Scientist: The target is TonB from Yersiniaceae: MFKPLMLSIALALCACTASNAPQGPKPKPISRLNPNYPVYAVDNKIEGYVKLRYDVGADGKVSEVRILDAQPRGLFEDKVIAAMAQWRFEKNQPYKDVDMTVRFKMASAEML

The starting minibinder is: DELEEKYYKIFLKALKIFLKNAQRSDDEEEIIKKTKEYLKKKGLYSKKILKFLKFLVKEFVGDGQQAEPDGQKEVYFKIFLKVLQ

The two are predicted to dock like this:
């Protein structure tokens, strides 16, 4: 009787604190280089995007990357991941679920 | 021509300064500060150049982050030249 109720309460508390708790401020970047545009994509004028979600650990590094969508598939993701592996943020400011879209666009004078 | 080559060298250095600072901040004014100072030294800073630097922030920083512009430098240079007019 006592333990089943206590277990249910503990699971609910873990879910509340783990999934939807407000977070502190986003960590400031120390070094965040842009992904390279693949040479093949530049040569063939292929545009696209990678939509992703990532976490920053207390060590100031990207701790997890989740690719949500990529168009075209298989062309841009490796460049995005390679750049993110080198990213550094301020330490002791862990942050989960940063949404980001990296765009691979051909630049145009019309953009200004 | 000799003048365009001079502007291209200034542009490349300005872009390098910009991208280096864009790696270190999400704050627009912090990102453009050193690039603005460099272009002031070259006698090229204006309100139009500030607009161009803010355009670069939109292109390369935050949620709309664009890939490294290495293969497209000539397009951004043409925009820079147009802004200098």
């Amino acid at each position: 009787m006592f333990k089943p109720l206590m277990l249910s309460i503990a699971l609910a508390l873990c879910a509340c604190t783990a999934s939807n708790a407000p977070q502190g401020p986003k960590p400031k970047p120390i070094s965040r280089l842009n992904p390279n545009y693949p040479v093949y994509a530049v040569d063939n004028k292929i545009e696209g995007y990678v939509k992703l979600r990532y976490d920053v650990g207390a060590d100031g590094k990207v701790s997890e990357v989740r690719i949500l969508d990529a168009q075209p598939r298989g062309l841009f993701e490796d460049k995005v991941i390679a750049a993110m592996a080198q990213w550094r943020f301020e330490k002791n400011q862990p942050y989960k679920d940063v949404d980001m879209t990296v765009r691979f666009k051909m630049a145009s004078a019309e953009m200004l | 021509d000799e003048l365009e080559e001079k502007y291209y060298k200034i542009f490349l250095k300005a872009l390098k300064i910009f991208l280096k600072n864009a790696q270190r901040s999400d704050d627009e004014e912090e990102i453009i500060k050193k690039t603005k100072e460099y272009l002031k030294k070259k006698g090229l800073y204006s309100k139009k150049i500030l607009k161009f630097l803010k355009f670069l922030v939109k292109e390369f920083v935050g949620d709309g982050q664009q890939a490294e512009p290495d293969g497209q430098k000539e397009v951004y240079f043409k925009i820079f030249l147009k802004v200098l007019q």

Where do they meet?

Colleague: Along the target's Pro29 to Tyr37 loop, its Asp99 to Phe104 strand and the following tail. The binder's Gln23 and Asp26 engage target Arg32, its loop around Ala67 pairs with the strand, and its fourth helix lies against the tail. All structures and outcomes here are computed predictions, not laboratory measurements.

Scientist: What if the binder takes lysine in place of Arg24, glutamate in place of Asp26 and glycine in place of Ala67?

Colleague: The predicted effect is negative, and no reliable pose emerges. Asp26 forms a salt bridge with target Arg32, and Ala67 rests against target Tyr37 and Phe104. Glycine may loosen that loop, but the replacements can't be judged separately.

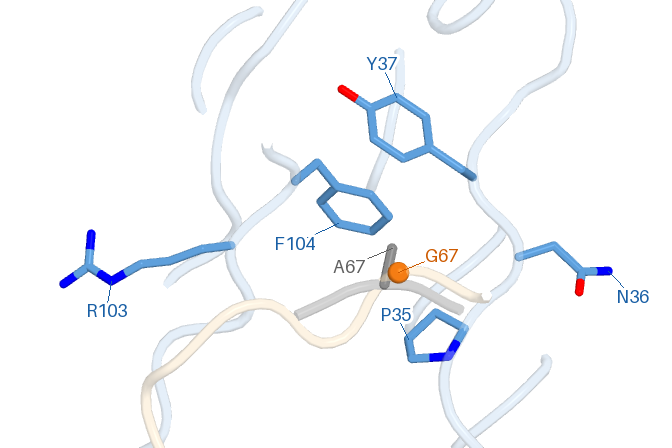
Glycine in place of Ala67 near target Tyr37 and Phe104, with old side chains gray, new ones orange and the target blue. Only one of the repeated predictions is pictured each time, with dashes for its possible hydrogen bonds; the text counts only contacts that most of the models share.

Scientist: And leucine in place of Gln23?

Colleague: It is predicted to bind more weakly, with uncertain placement. Gln23 lies along target Ser31, Arg32 and Leu33, a partly polar surface that may suit an amide better.

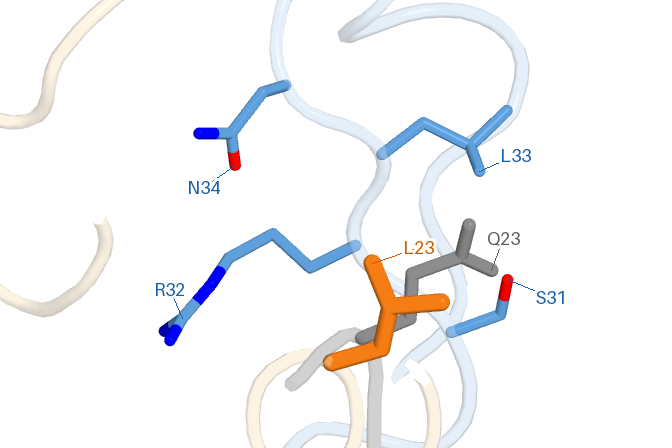
Leucine in place of Gln23, beside target Ser31 to Asn34.

Scientist: Tyrosine in place of Phe55?

Colleague: The predicted effect is neutral. This third-helix ring keeps target Met111 but loses Leu112, while the binder's loop gains hydrogen bonds to the strand. Those changes may offset each other.

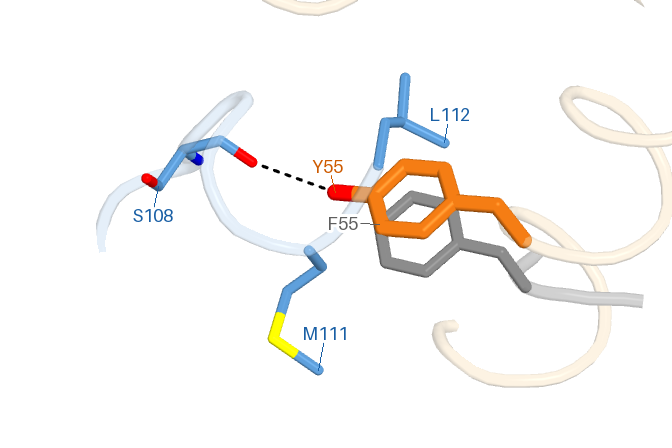
Tyrosine in place of Phe55, near target Met111 and Leu112.

Scientist: Tryptophan in place of Arg24?

Colleague: That is predicted to bind more weakly. Arg24, in the first helix, only grazes target Pro29 and Ile30, and the variant has no dependable pose, so contacts don't explain it.

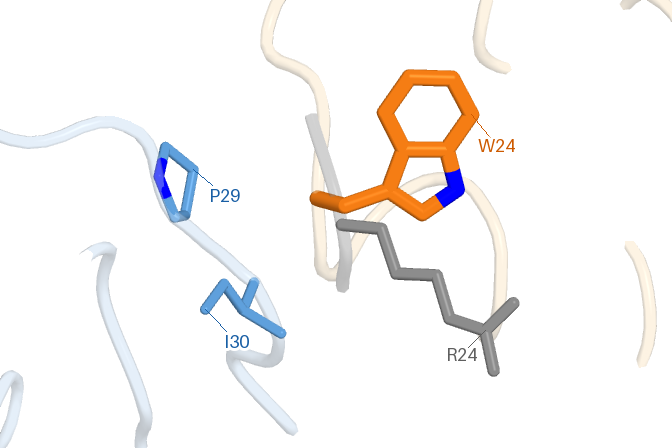
Tryptophan in place of Arg24, near target Pro29 and Ile30.

Scientist: What about histidine in place of Asp26, glutamate in place of Asp63 and aspartate in place of Glu68?

Colleague: Together their predicted effect is negative, and the docking is uncertain. Histidine removes the negative charge facing target Arg32, a possible cause, though the other replacements may contribute.

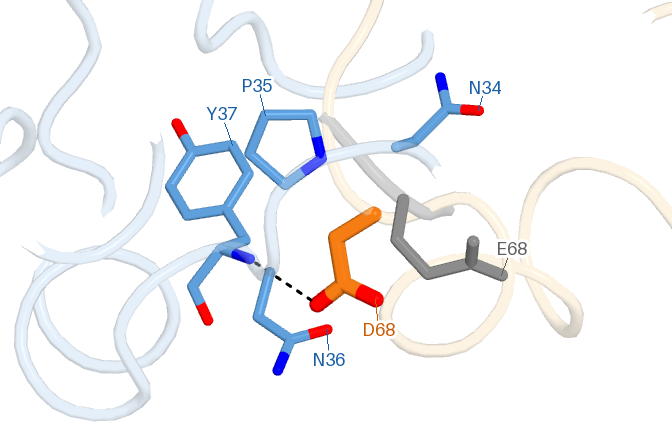
Aspartate in place of Glu68, beside target Asn34 to Tyr37.

Scientist: Phenylalanine in place of Arg24, asparagine in place of Ser25 and glutamate in place of Asp63?

Colleague: The design is predicted to bind much more weakly. Ser25's backbone hydrogen-bonds to target Arg32, and the others only brush the target. With no trustworthy new pose, the cause is unclear.

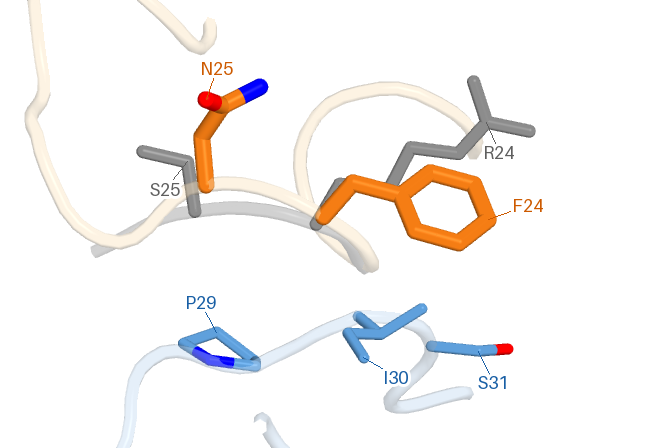
Phenylalanine in place of Arg24 and asparagine in place of Ser25, laid onto the earlier pose near target Pro29 to Ser31.

Scientist: Tyrosine in place of Glu68?

Colleague: The predicted effect is strongly positive, making this the working design. The loop residue keeps its backbone hydrogen bond to target Pro35 and adds one to Tyr37. Elsewhere, binder Gln23 bonds to target Ser31, and binder Glu59 forms a salt bridge with target Arg103. Tyrosine favors extended backbones, so it may help the loop line up.

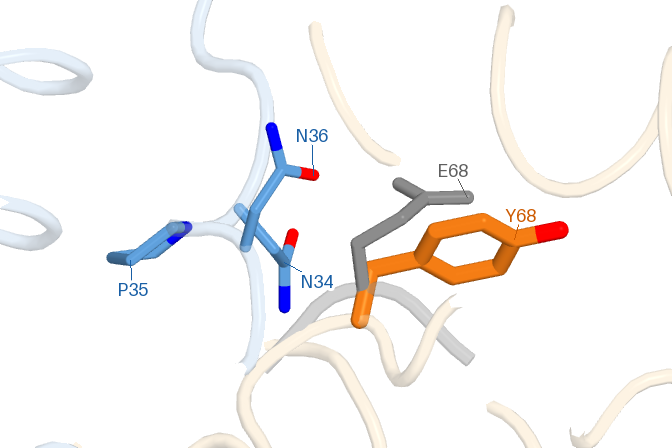
Tyrosine in place of Glu68, beside target Asn34, Pro35 and Asn36.

Scientist: On that design, methionine in place of Gln66?

Colleague: It is predicted to bind far more weakly. Gln66 lies against target Arg103 and Lys105 and hydrogen-bonds to Lys105's backbone. Methionine loses that bond and the Arg103 contact, and Glu59's salt bridge goes too. In this setting, the amide seems to steady the loop.

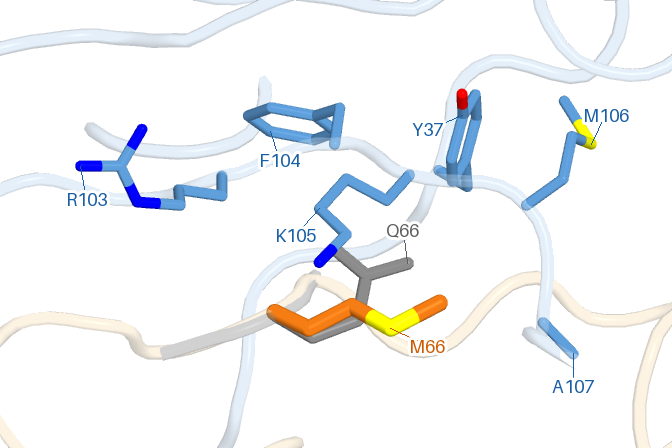
Methionine in place of Gln66, near target Arg103 and Lys105.

Scientist: Valine in place of Arg24?

Colleague: Its predicted effect is strongly negative. Valine reaches target Ile30, but binder Ala22 loses its bond to target Arg32, and Gln23 leaves target Ser31. Arginine may support this helix end better than the alternatives tried.

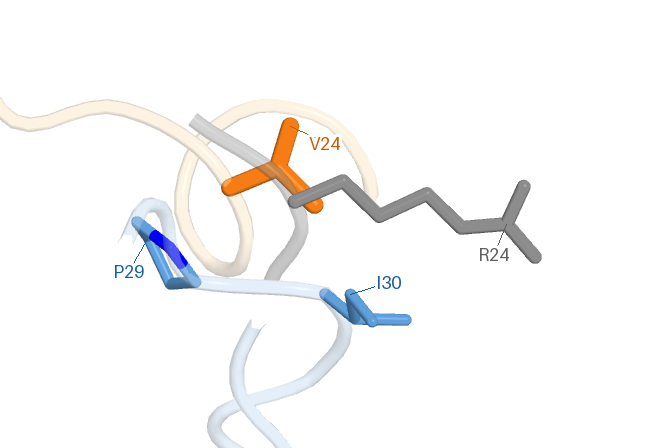
Valine in place of Arg24, near target Pro29 and Ile30.

Scientist: Glutamate in place of Lys13, methionine in place of Gln66 and asparagine in place of Gln72?

Colleague: That combination is predicted to bind much more weakly. Asn72, in the fourth helix, adds a bond to target Ala107's backbone, but Met66 again lacks the bond to target Lys105. Position 13 stays off the interface, so any effect of its charge reversal is probably indirect.

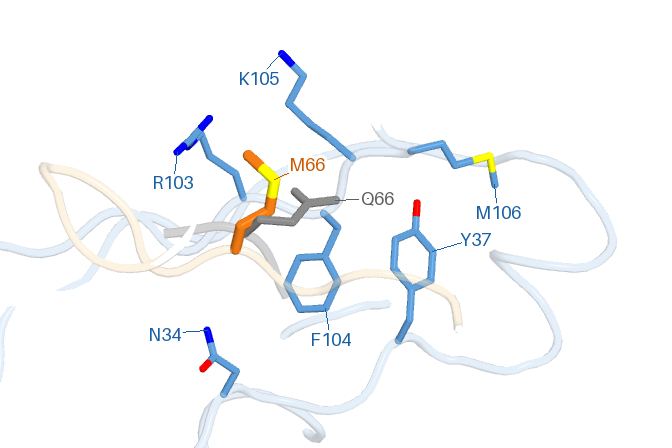
Methionine in place of Gln66, near target Arg103 to Met106.

Scientist: Serine in place of Ala67, threonine in place of Pro69 and asparagine in place of Gln72?

Colleague: The predicted effect is strongly negative, and the binder shifts. Position 67 loses target Tyr37 and Phe104 and its backbone pairing with Arg103, while Thr69 and Asn72 hardly reach the target. A hydroxyl may be unwelcome between those rings, though serine isn't tested alone.

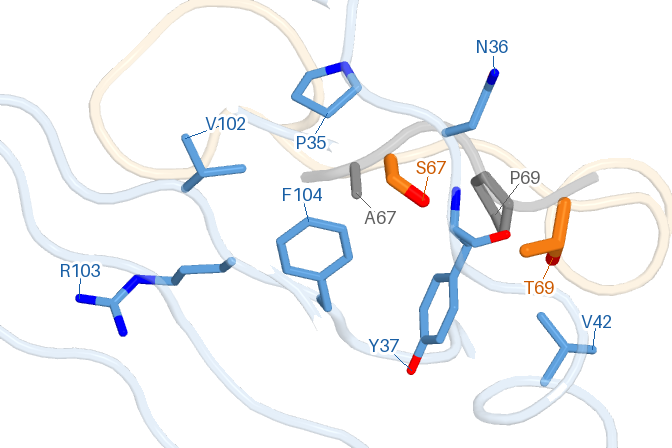
Serine in place of Ala67 and threonine in place of Pro69, near target Tyr37, Val42 and Phe104.

Scientist: Methionine in place of Gln66, phenylalanine in place of Pro69 and asparagine in place of Gln72?

Colleague: This is predicted to bind more tightly, and it becomes the working design. Where proline only skims target Tyr37, phenylalanine nestles against Tyr37, Val42 and Met106, a hydrophobic patch suited to a ring. Asn72 bonds to the backbone of target Lys105 and Ala107, perhaps covering for the bond Met66 lacks. Met66 and Asn72 fare badly in earlier steps, which points toward Phe69 without isolating it.

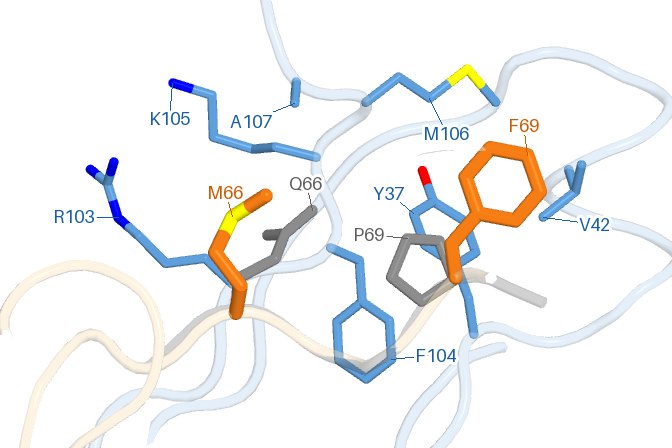
Methionine in place of Gln66 and phenylalanine in place of Pro69, near target Tyr37, Val42, Lys105 and Met106.

Scientist: From there, asparagine in place of Glu74?

Colleague: The predicted effect is negative. Neither residue steadily touches the target, so contacts give no explanation. Asparagine is generally less suited to helices.

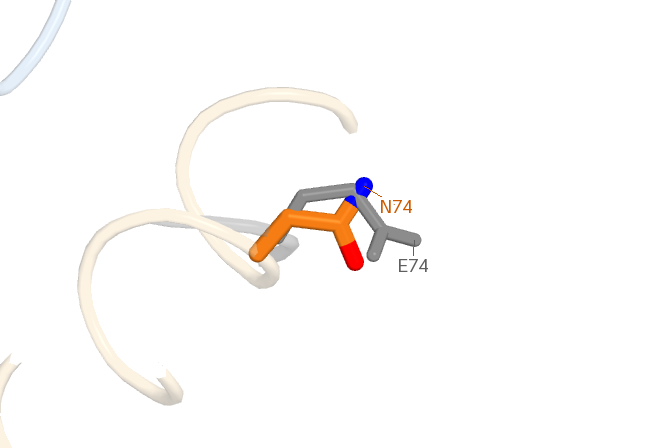
Asparagine in place of Glu74, with no target residue close enough to draw.

Scientist: Phenylalanine in place of Tyr8, valine in place of Leu19 and alanine in place of Val83?

Colleague: Much weaker binding is predicted. All sit in helices off the interface, yet the binder loses hydrogen bonds to target Asn34 and Thr101. Smaller side chains might disturb the fold that presents the loop.

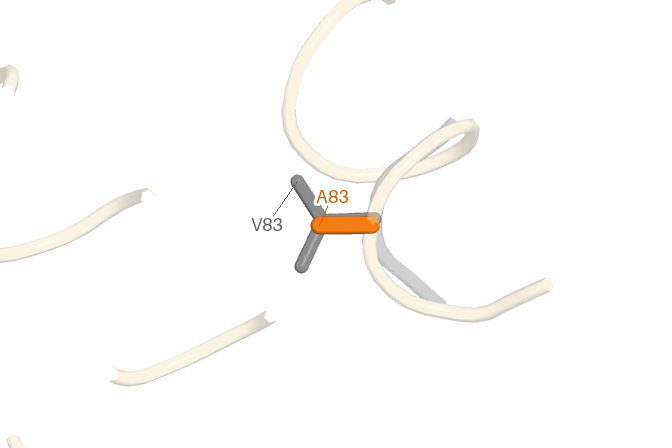
Alanine in place of Val83, with no target residue near enough to show.

Scientist: Aspartate in place of Gln65?

Colleague: The predicted effect is negative and large. Gln65 hydrogen-bonds to target Asn34, rests on Val102 and pairs with the backbone of Thr101 and Arg103. Aspartate keeps only the Arg103 pairing, probably being too short and too charged for this spot.

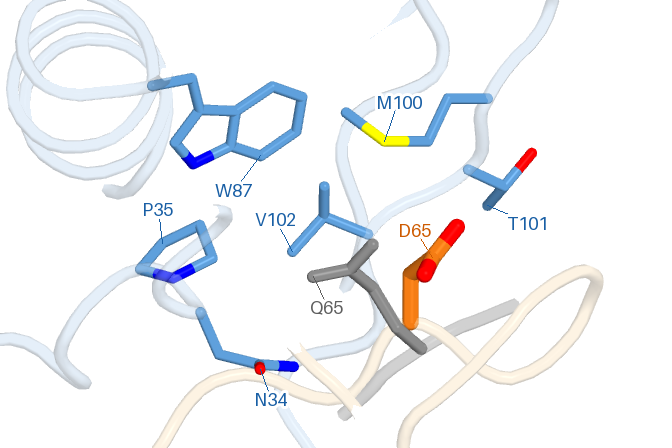
Aspartate in place of Gln65, near target Asn34, Thr101 and Val102.

Scientist: Methionine in place of Phe52, leucine in place of Phe55 and leucine in place of Val75?

Colleague: The design is predicted to bind far more weakly. Position 55 loses target Met111, and position 75 trades target Ala107 to Ala109 for Met111. Position 52 has no steady target contact either way. Together they may reseat the helices against the tail.

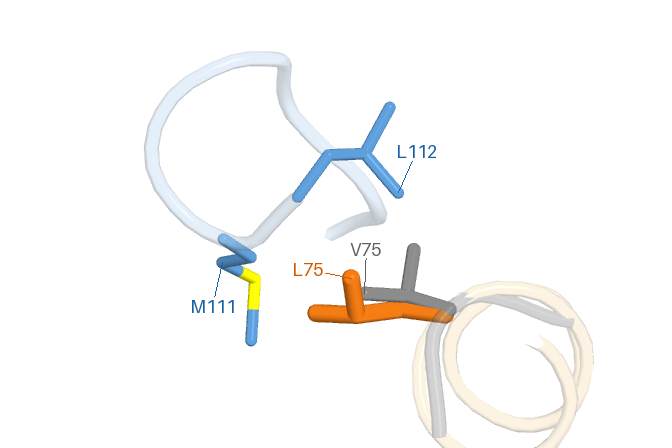
Leucine in place of Val75 near target Met111 and Leu112, with the old binder laid onto the new pose.

Scientist: Glutamate in place of Lys9?

Colleague: Its predicted effect is strongly negative. This first-helix position stays clear of the target, yet the binder's bonds from Phe60 to target Asn34, and from Asp63 and Gly64 to target Thr101, disappear. The contacts don't reveal why.

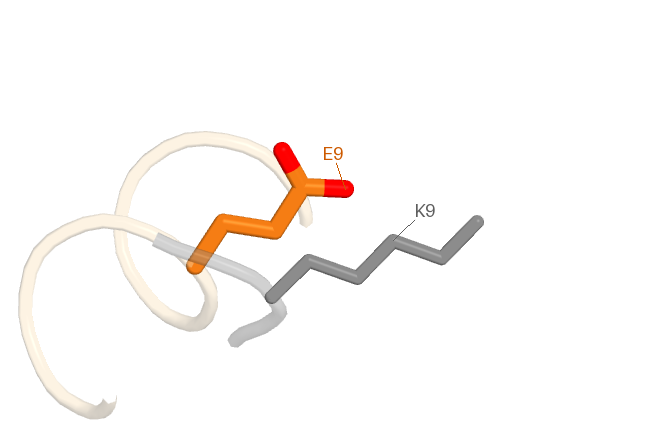
Glutamate in place of Lys9, with no target residue within drawing range.

Scientist: Which design comes out best?

Colleague: The one carrying Met66, Tyr68, Phe69 and Asn72. It has a confidently modelled interface and is predicted to bind much more tightly than the start. Its sequence is: DELEEKYYKIFLKALKIFLKNAQRSDDEEEIIKKTKEYLKKKGLYSKKILKFLKFLVKEFVGDGQMAYFDGNKEVYFKIFLKVLQ

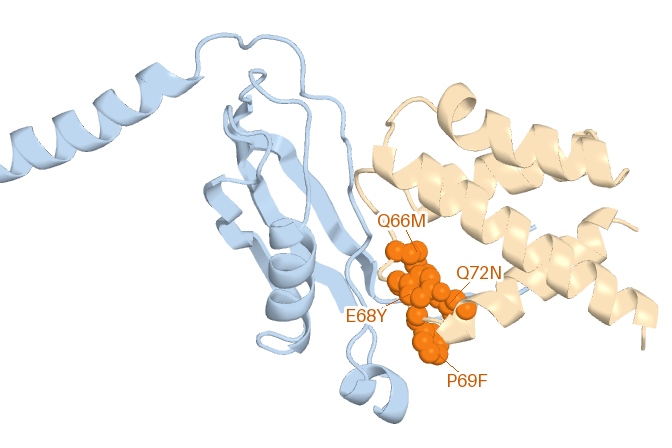
The final complex, target pale blue and binder pale orange, with side chains that differ from the start as orange spheres.

Scientist: So what does this target want?

Colleague: The predictions favor a binder loop that pairs its backbone with the target's Thr101 to Arg103 and with Pro35 and Tyr37. That loop does best with glutamine at 65, a small nonpolar alanine at 67, tyrosine at 68 and phenylalanine at 69 against the hydrophobic patch. Methionine at 66 is favored only alongside Phe69 and Asn72, whose amide bonds to the tail's backbone.

On the flanks, they favor keeping binder Gln23 and acidic Asp26 at target Arg32, and an aromatic ring at 55 with a compact valine at 75 against the tail. They disfavor aspartate at 65, hydrophobic replacements at 23 or 24, and treating off-interface residues such as Lys9 and Glu74 as free to change.